Researcher: What surface of the target, the transcriptional regulator MraZ, does this nanobody cover?

Target sequence: MFSGAFRPKVDAKGRLAIPKQYRDQLDRGAVISIGPETVLTIYPKTEWDNLRDVLRSPLTATPEQRELSRAMSALAVPCEFDAQGRVTLSHEQRRLAGIEPESTTVVIGNQTVVEIWAEARWDSYSAGAFSNFTDNVNKVTRSI

Starting nanobody: EVQLVESGGGLVQAGGSLRLSCVASGIAISDEVLAWYRQPPGNERDWVATIVESLKVYADSVKGRFTVSRDNAKNTLYLQMNSLEPEDTATYYCWDQDEFIWGQGTLVTVSS

Predicted structure:
Amino acid sequence: MFSGAFRPKVDAKGRLAIPKQYRDQLDRGAVISIGPETVLTIYPKTEWDNLRDVLRSPLTATPEQRELSRAMSALAVPCEFDAQGRVTLSHEQRRLAGIEPESTTVVIGNQTVVEIWAEARWDSYSAGAFSNFTDNVNKVTRSI
Amino acid sequence: EVQLVESGGGLVQAGGSLRLSCVASGIAISDEVLAWYRQPPGNERDWVATIVESLKVYADSVKGRFTVSRDNAKNTLYLQMNSLEPEDTATYYCWDQDEFIWGQGTLVTVSS
């Protein structure tokens, strides 16, 4: 299970340090691709298999799901760590995620996956999400 | 047991061509997402090309010179490399994205 948030910088070559506690859970293999909301995401093999089964089911997958599967697969790279615990993000992945050279990112544990955000995108998203969280907690608490 | 075995590497002069093969066993490749990567001497592994059904995508450094393809009847992934440059010197690996399996690699050396 992945939890917490970290703010590493990406270097000039697109390399990004991933916390050891996350890396220890990725030793059976992982890929980096986009998530459904265009957030760069590290998928452990089990989660990648689950996603593939849903999006490429010959019996149930919609044309939209097949299209998404192709895009995610075309952008996916193996998640491999160098001796310093860094992954390399592809040029296309950095472009889609809005990650500039030598910029700060936000690396977030999201239960079964790890998310990688450009700092500005995360700060914008989280400002709204944290506001909605308080309101949603109040709504749920009142309904109990 | 799922295996990928690359072949077709060798020494070639700049401007030349090679075709690499990656033969799969233990699976049928028809529905697999397959890719080529390369590792230059002393450097990290770089993405080269990916094939997803009929969709083919390439790294900018090889676009227009390299073509990825597969032959389902032979269970083989190919990389046709044209207009080779010394910077293309590397060990080339095929990768199965669905199985998370790498081949052992085939060395391509491009001399000037």

Modeller: It covers parts of the helices, strands and loops. MraZ offers nonpolar surface at Val31, Trp48, Ala74 and Pro78, positive charge at Lys45, Arg52, Arg56 and Arg70, and negative charge at Glu80. Every structure and outcome here is a computed prediction, with no assay behind it. Numbering runs sequentially along each chain, rather than by an antibody scheme.

Researcher: What does the first step, V52W in the binder's CDR2, do?

Modeller: Computed binding goes down sharply. Val52 nestles against the target's Arg70, Ser73 and Ala74. Tryptophan keeps Arg70 but leaves the other two for Arg56 and Ser69. The binder's Gln97 gains contact with the target's Ala76, but the large ring probably cannot fit where valine sits.

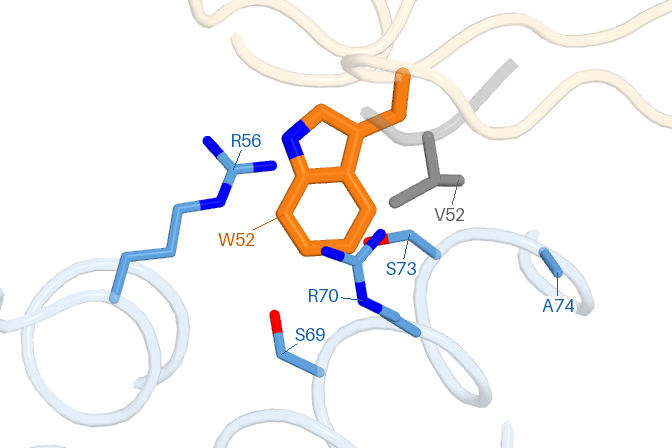
V52W with target residues Arg56, Ser69, Arg70, Ser73 and Ala74, showing the old side chain in gray, the new one in orange and the target's residues in blue. Dashes in these pictures mark polar contacts in a single prediction; the text follows the consensus of the predictions, so the two can differ.

Researcher: And E99D, in CDR3?

Modeller: Predicted binding is essentially unchanged, so Glu99 stays. Both acids only graze the target's Lys45, and shortening a side chain so little involved seems to cost nothing.

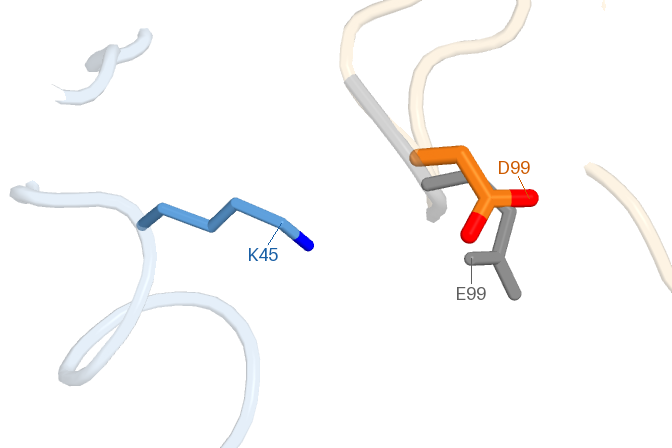
E99D with the target's Lys45.

Researcher: What about V52I/L55T/E99F/F100I, across CDR2 and CDR3?

Modeller: That variant is expected to be a much weaker binder. Ile52 only brushes the target's Ala74, and Thr55 loses leucine's faint contact there. Phe99 meets the target's Arg52 and makes a backbone hydrogen bond to Lys45. Ile100 keeps phenylalanine's partners: Gly29, Ala30, Val31, Lys45 and Trp48.

Elsewhere, the binder's Gln97 gains contacts, but its Val33 leaves the target's Ser73, its Glu44 loses a hydrogen bond to Thr88, and its Arg45 loses a salt bridge to Glu80. The binder may have shifted, though no single mutation can be blamed.

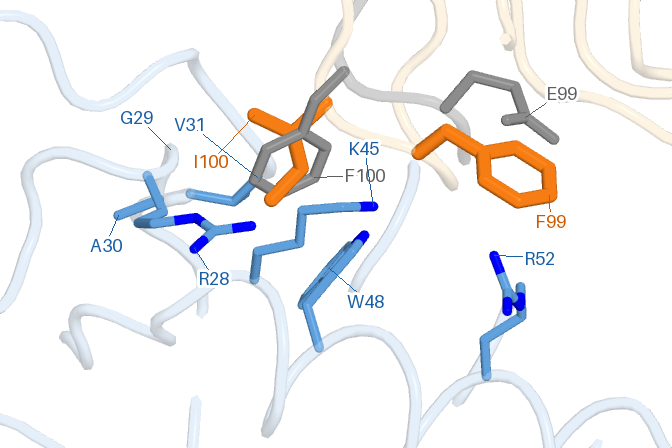
F100I and E99F with target residues including Val31, Lys45, Trp48 and Arg52.

Researcher: How does D31Y/T50Y, in CDR1 and CDR2, fare?

Modeller: It is strongly disfavored by the calculation. The binder's Asp31 originally skims the target's Arg56, and Thr50 skims Ser73 and Ala74. With both tyrosines, the binder cannot be placed reliably. Crowding is plausible, but there are no dependable new contacts to show it.

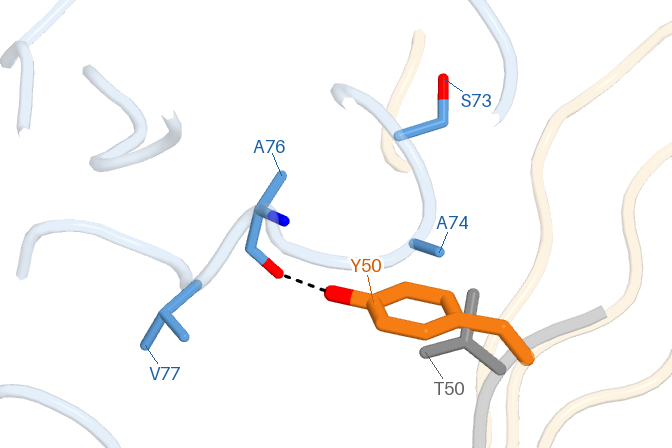
T50Y with the target's Ser73, Ala74, Ala76 and Val77.

Researcher: Next is V52T/E53Y/L55F/F100P, in CDR2 and CDR3.

Modeller: This is far inferior by the score, and its docking is uncertain. It puts a hydroxyl at the binder's Val52 site, removes Glu53's salt bridge to the target's Arg70, enlarges the marginal Leu55, and trades Phe100's aromatic ring for a small, backbone-constraining one. Any of these could contribute.

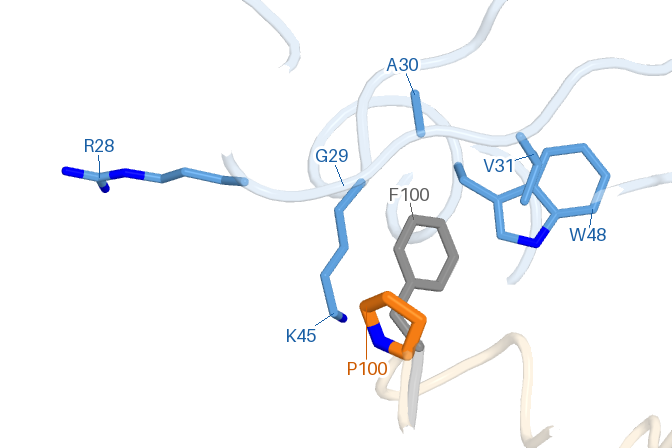
F100P, with the variant laid onto the earlier design's pose, near target residues including Val31, Lys45 and Trp48.

Researcher: What happens with D31Q alone?

Modeller: Computed binding stays about level, and Asp31 is retained. Glutamine, like aspartate, only just reaches the target's Arg56, so the negative charge here appears to contribute little.

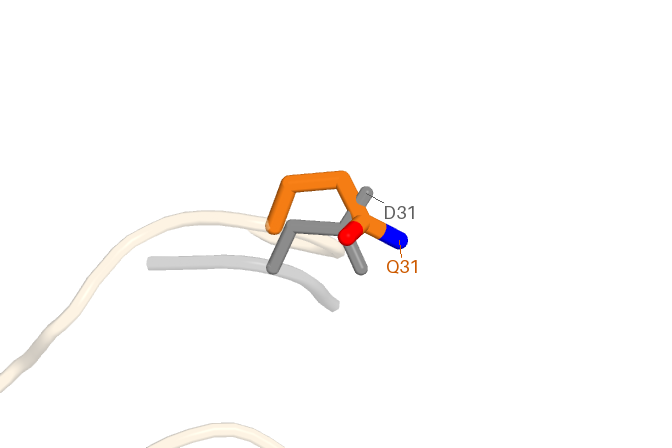
D31Q, with no target residue close enough to be drawn.

Researcher: And T50S/Q97P/D98N/F100Y, mostly in CDR3?

Modeller: It is predicted to diminish binding greatly, with no trustworthy placement. In the starting binder, Gln97 lies against the target's Trp48 and hydrogen-bonds to Ser73, including its backbone, which proline's side chain cannot do. Asn98 lacks the charge for Asp98's salt bridges to Arg52 and Arg56. Tyr100 adds a hydroxyl in largely nonpolar surroundings, and Ser50 drops a methyl group. Their effects cannot be separated.

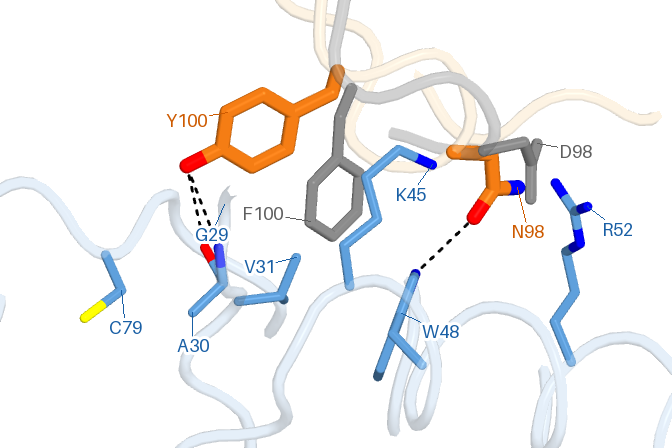
F100Y and D98N with target residues including Val31, Lys45, Trp48 and Arg52.

Researcher: What does F100E do by itself?

Modeller: Computed binding falls steeply. Phe100 rests among the target's Gly29, Ala30, Val31, Lys45 and Trp48, whereas the glutamate variant has no reliable bound arrangement. Despite the nearby lysine, this patch probably wants a hydrophobic group, since burying a carboxylate means stripping away its water.

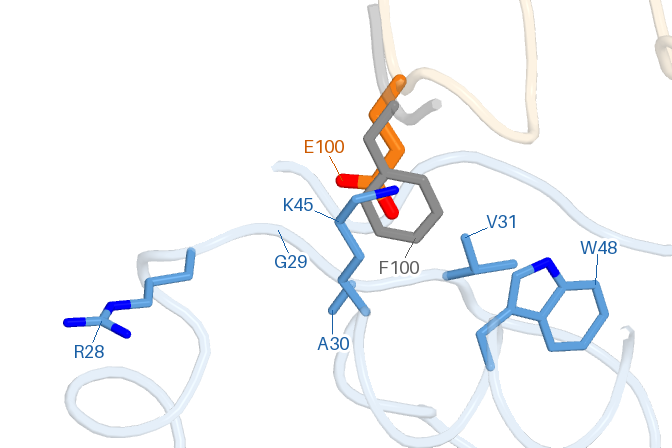
F100E with target residues including Gly29, Ala30, Val31, Lys45 and Trp48.

Researcher: How about E32D/E53D/S54E/D98R, spanning all three CDRs?

Modeller: This is expected to be a stronger binder, and it becomes the best design so far. Glu53 pairs only with the target's Arg70, while the shorter Asp53 forms salt bridges to both Arg56 and Arg70. Arg98 gives up aspartate's bridges to Arg52 and Arg56 and makes a backbone hydrogen bond to Lys45. Binder positions 32 and 54 have no lasting contact before or after. Asp53 may compensate by taking over Arg56, but the gain belongs to the whole set.

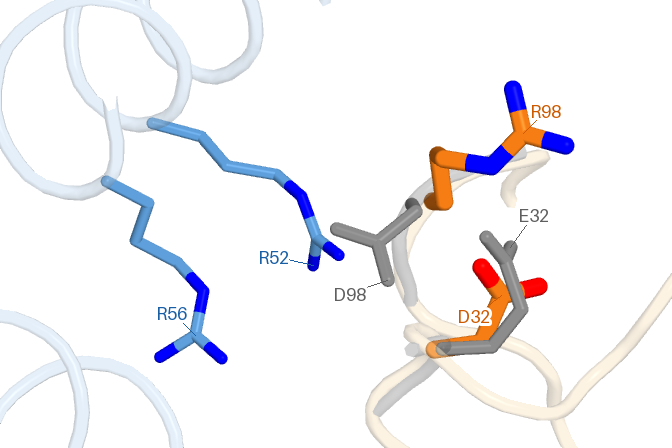
D98R and E32D with the target's Arg52 and Arg56.

Researcher: On that background, what does A28T/F100M, in CDR1 and CDR3, do?

Modeller: It is favored by the calculation, so both mutations carry forward. Binder position 28 makes no persistent contact either way, and Met100 touches the same target residues as phenylalanine. A flexible hydrophobic chain might mold to that patch better, but the contacts do not explain the gain, and neither mutation is isolated.

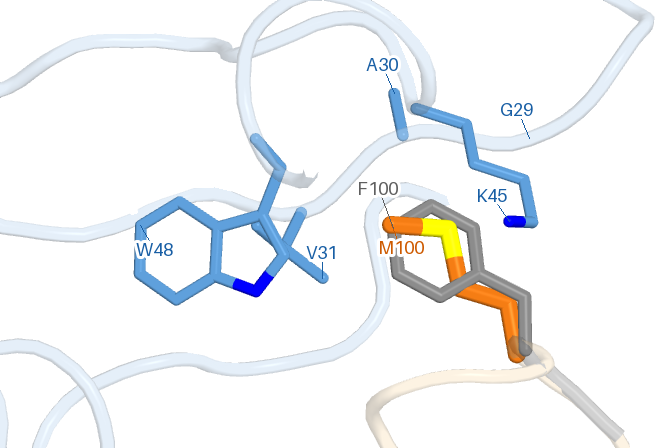
F100M with the target's Gly29, Ala30, Val31, Lys45 and Trp48.

Researcher: What about V33L, in CDR1?

Modeller: By the score it is far inferior to the best design so far. The binder's Val33 sits against the target's Ser73, and with leucine the complex cannot be modelled with confidence. Leucine reaches farther from the backbone, so space here may be tight.

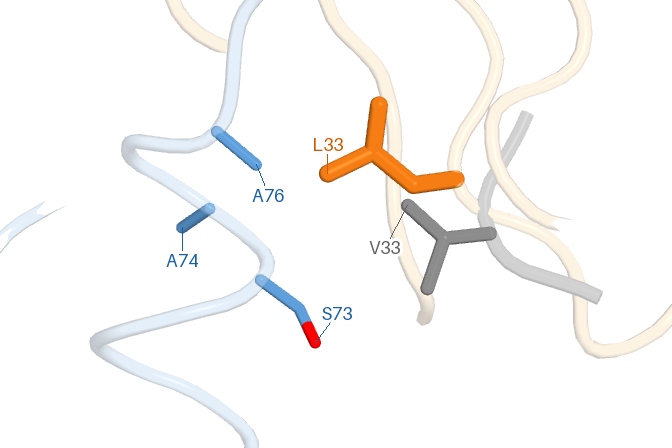
V33L with the target's Ser73, Ala74 and Ala76.

Researcher: And V33P, at the same position?

Modeller: Computed binding goes up, making this the best design so far. Proline keeps valine's contact with the target's Ser73 and adds no new partner. Its compact ring may suit the limited space while stiffening CDR1, although that is an inference.

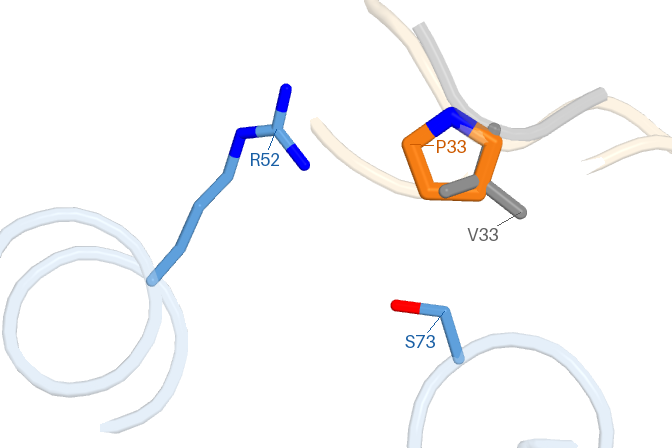
V33P with the target's Arg52 and Ser73.

Researcher: What does V52I do without accompanying mutations?

Modeller: It is expected to make a weaker binder. Isoleucine still meets the target's Ser73 and Ala74 but loses Arg70. In CDR3, Gln97 loses the hydrogen bond to the target's Trp48 that it has in the best design so far, and Arg98 loses its backbone bond to Lys45. Even one extra carbon may nudge the binder out of position.

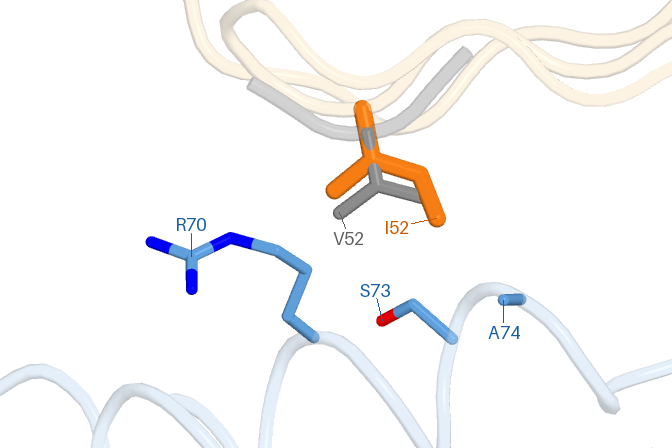
V52I with the target's Arg70, Ser73 and Ala74.

Researcher: How does D32T/D53T/L55E/R98E, across the three CDRs, compare?

Modeller: The calculation disfavors it heavily. Thr53 loses aspartate's salt bridges to the target's Arg56 and Arg70, and Thr32 loses a faint contact with Arg52. Glu55 leans on Arg70 more than leucine does, but forms no salt bridge. Glu98 keeps the backbone bond to Lys45 and gains a bridge to Arg52, yet that does not rescue the set. Losing Asp53's charge is a plausible cause, though not an isolated one.

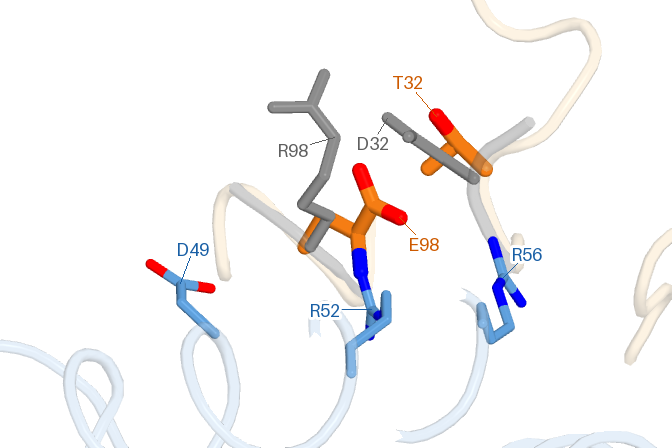
R98E and D32T with the target's Asp49, Arg52 and Arg56.

Researcher: And M100E, in CDR3?

Modeller: It is predicted to diminish binding substantially. Glutamate keeps the target's Gly29, Ala30, Val31 and Lys45 and hydrogen-bonds to Ala30's backbone, but loses Trp48. The binder's Trp95 also picks up the target's Val77. As with F100E, polar chemistry seems a poor exchange for hydrophobic contact here.

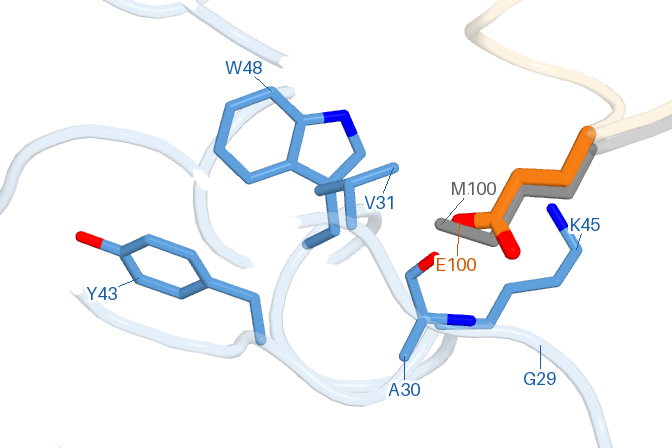
M100E with the target's Gly29, Ala30, Val31, Tyr43, Lys45 and Trp48.

Researcher: Which design comes out best overall?

Modeller: The one carrying A28T/E32D/V33P/E53D/S54E/D98R/F100M. It is predicted to bind far better than the start, with a confidently modelled interface.

Final nanobody: EVQLVESGGGLVQAGGSLRLSCVASGITISDDPLAWYRQPPGNERDWVATIVDELKVYADSVKGRFTVSRDNAKNTLYLQMNSLEPEDTATYYCWDQREMIWGQGTLVTVSS

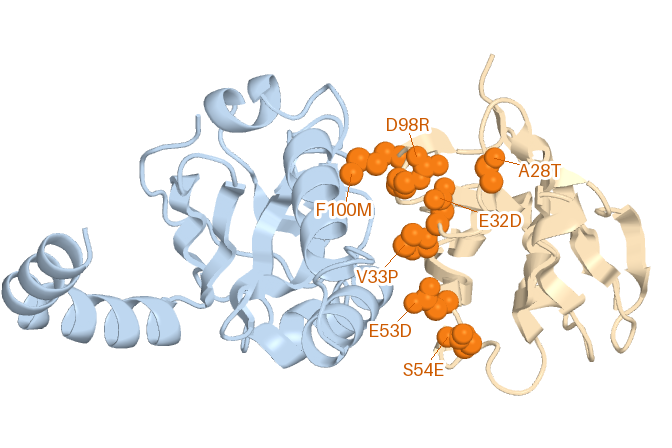
The final complex, with the target in pale blue, the binder in pale orange and the side chains that differ from the start as orange spheres.

Researcher: So what does this target want from a binder?

Modeller: The predictions favor a hydrophobic side chain at binder position 100, methionine in the best design, against the target's Gly29, Ala30, Val31, Lys45 and Trp48. They favor compact residues around the target's Ser73, namely proline at binder position 33 and valine at 52. The best design also has aspartate at 53, pairing with the target's Arg56 and Arg70, and glutamine at 97, hydrogen-bonding to Trp48 and Ser73. Position 98 contributes through its backbone and does not appear to need an acid.

The binder's Tyr37, Trp95 and Trp102 cover the target's Pro78, while its Glu44 and Arg45 form salt bridges to Arg15 and Glu80. None of these is mutated, so their importance is inferred from contacts alone.

The predictions argue against glutamate at 100, leucine at 33 and anything larger than valine at 52, and more tentatively against removing the acid at 53. They tolerate mild changes at the peripheral positions 31 and 99, and overall they favor a close fit over added bulk.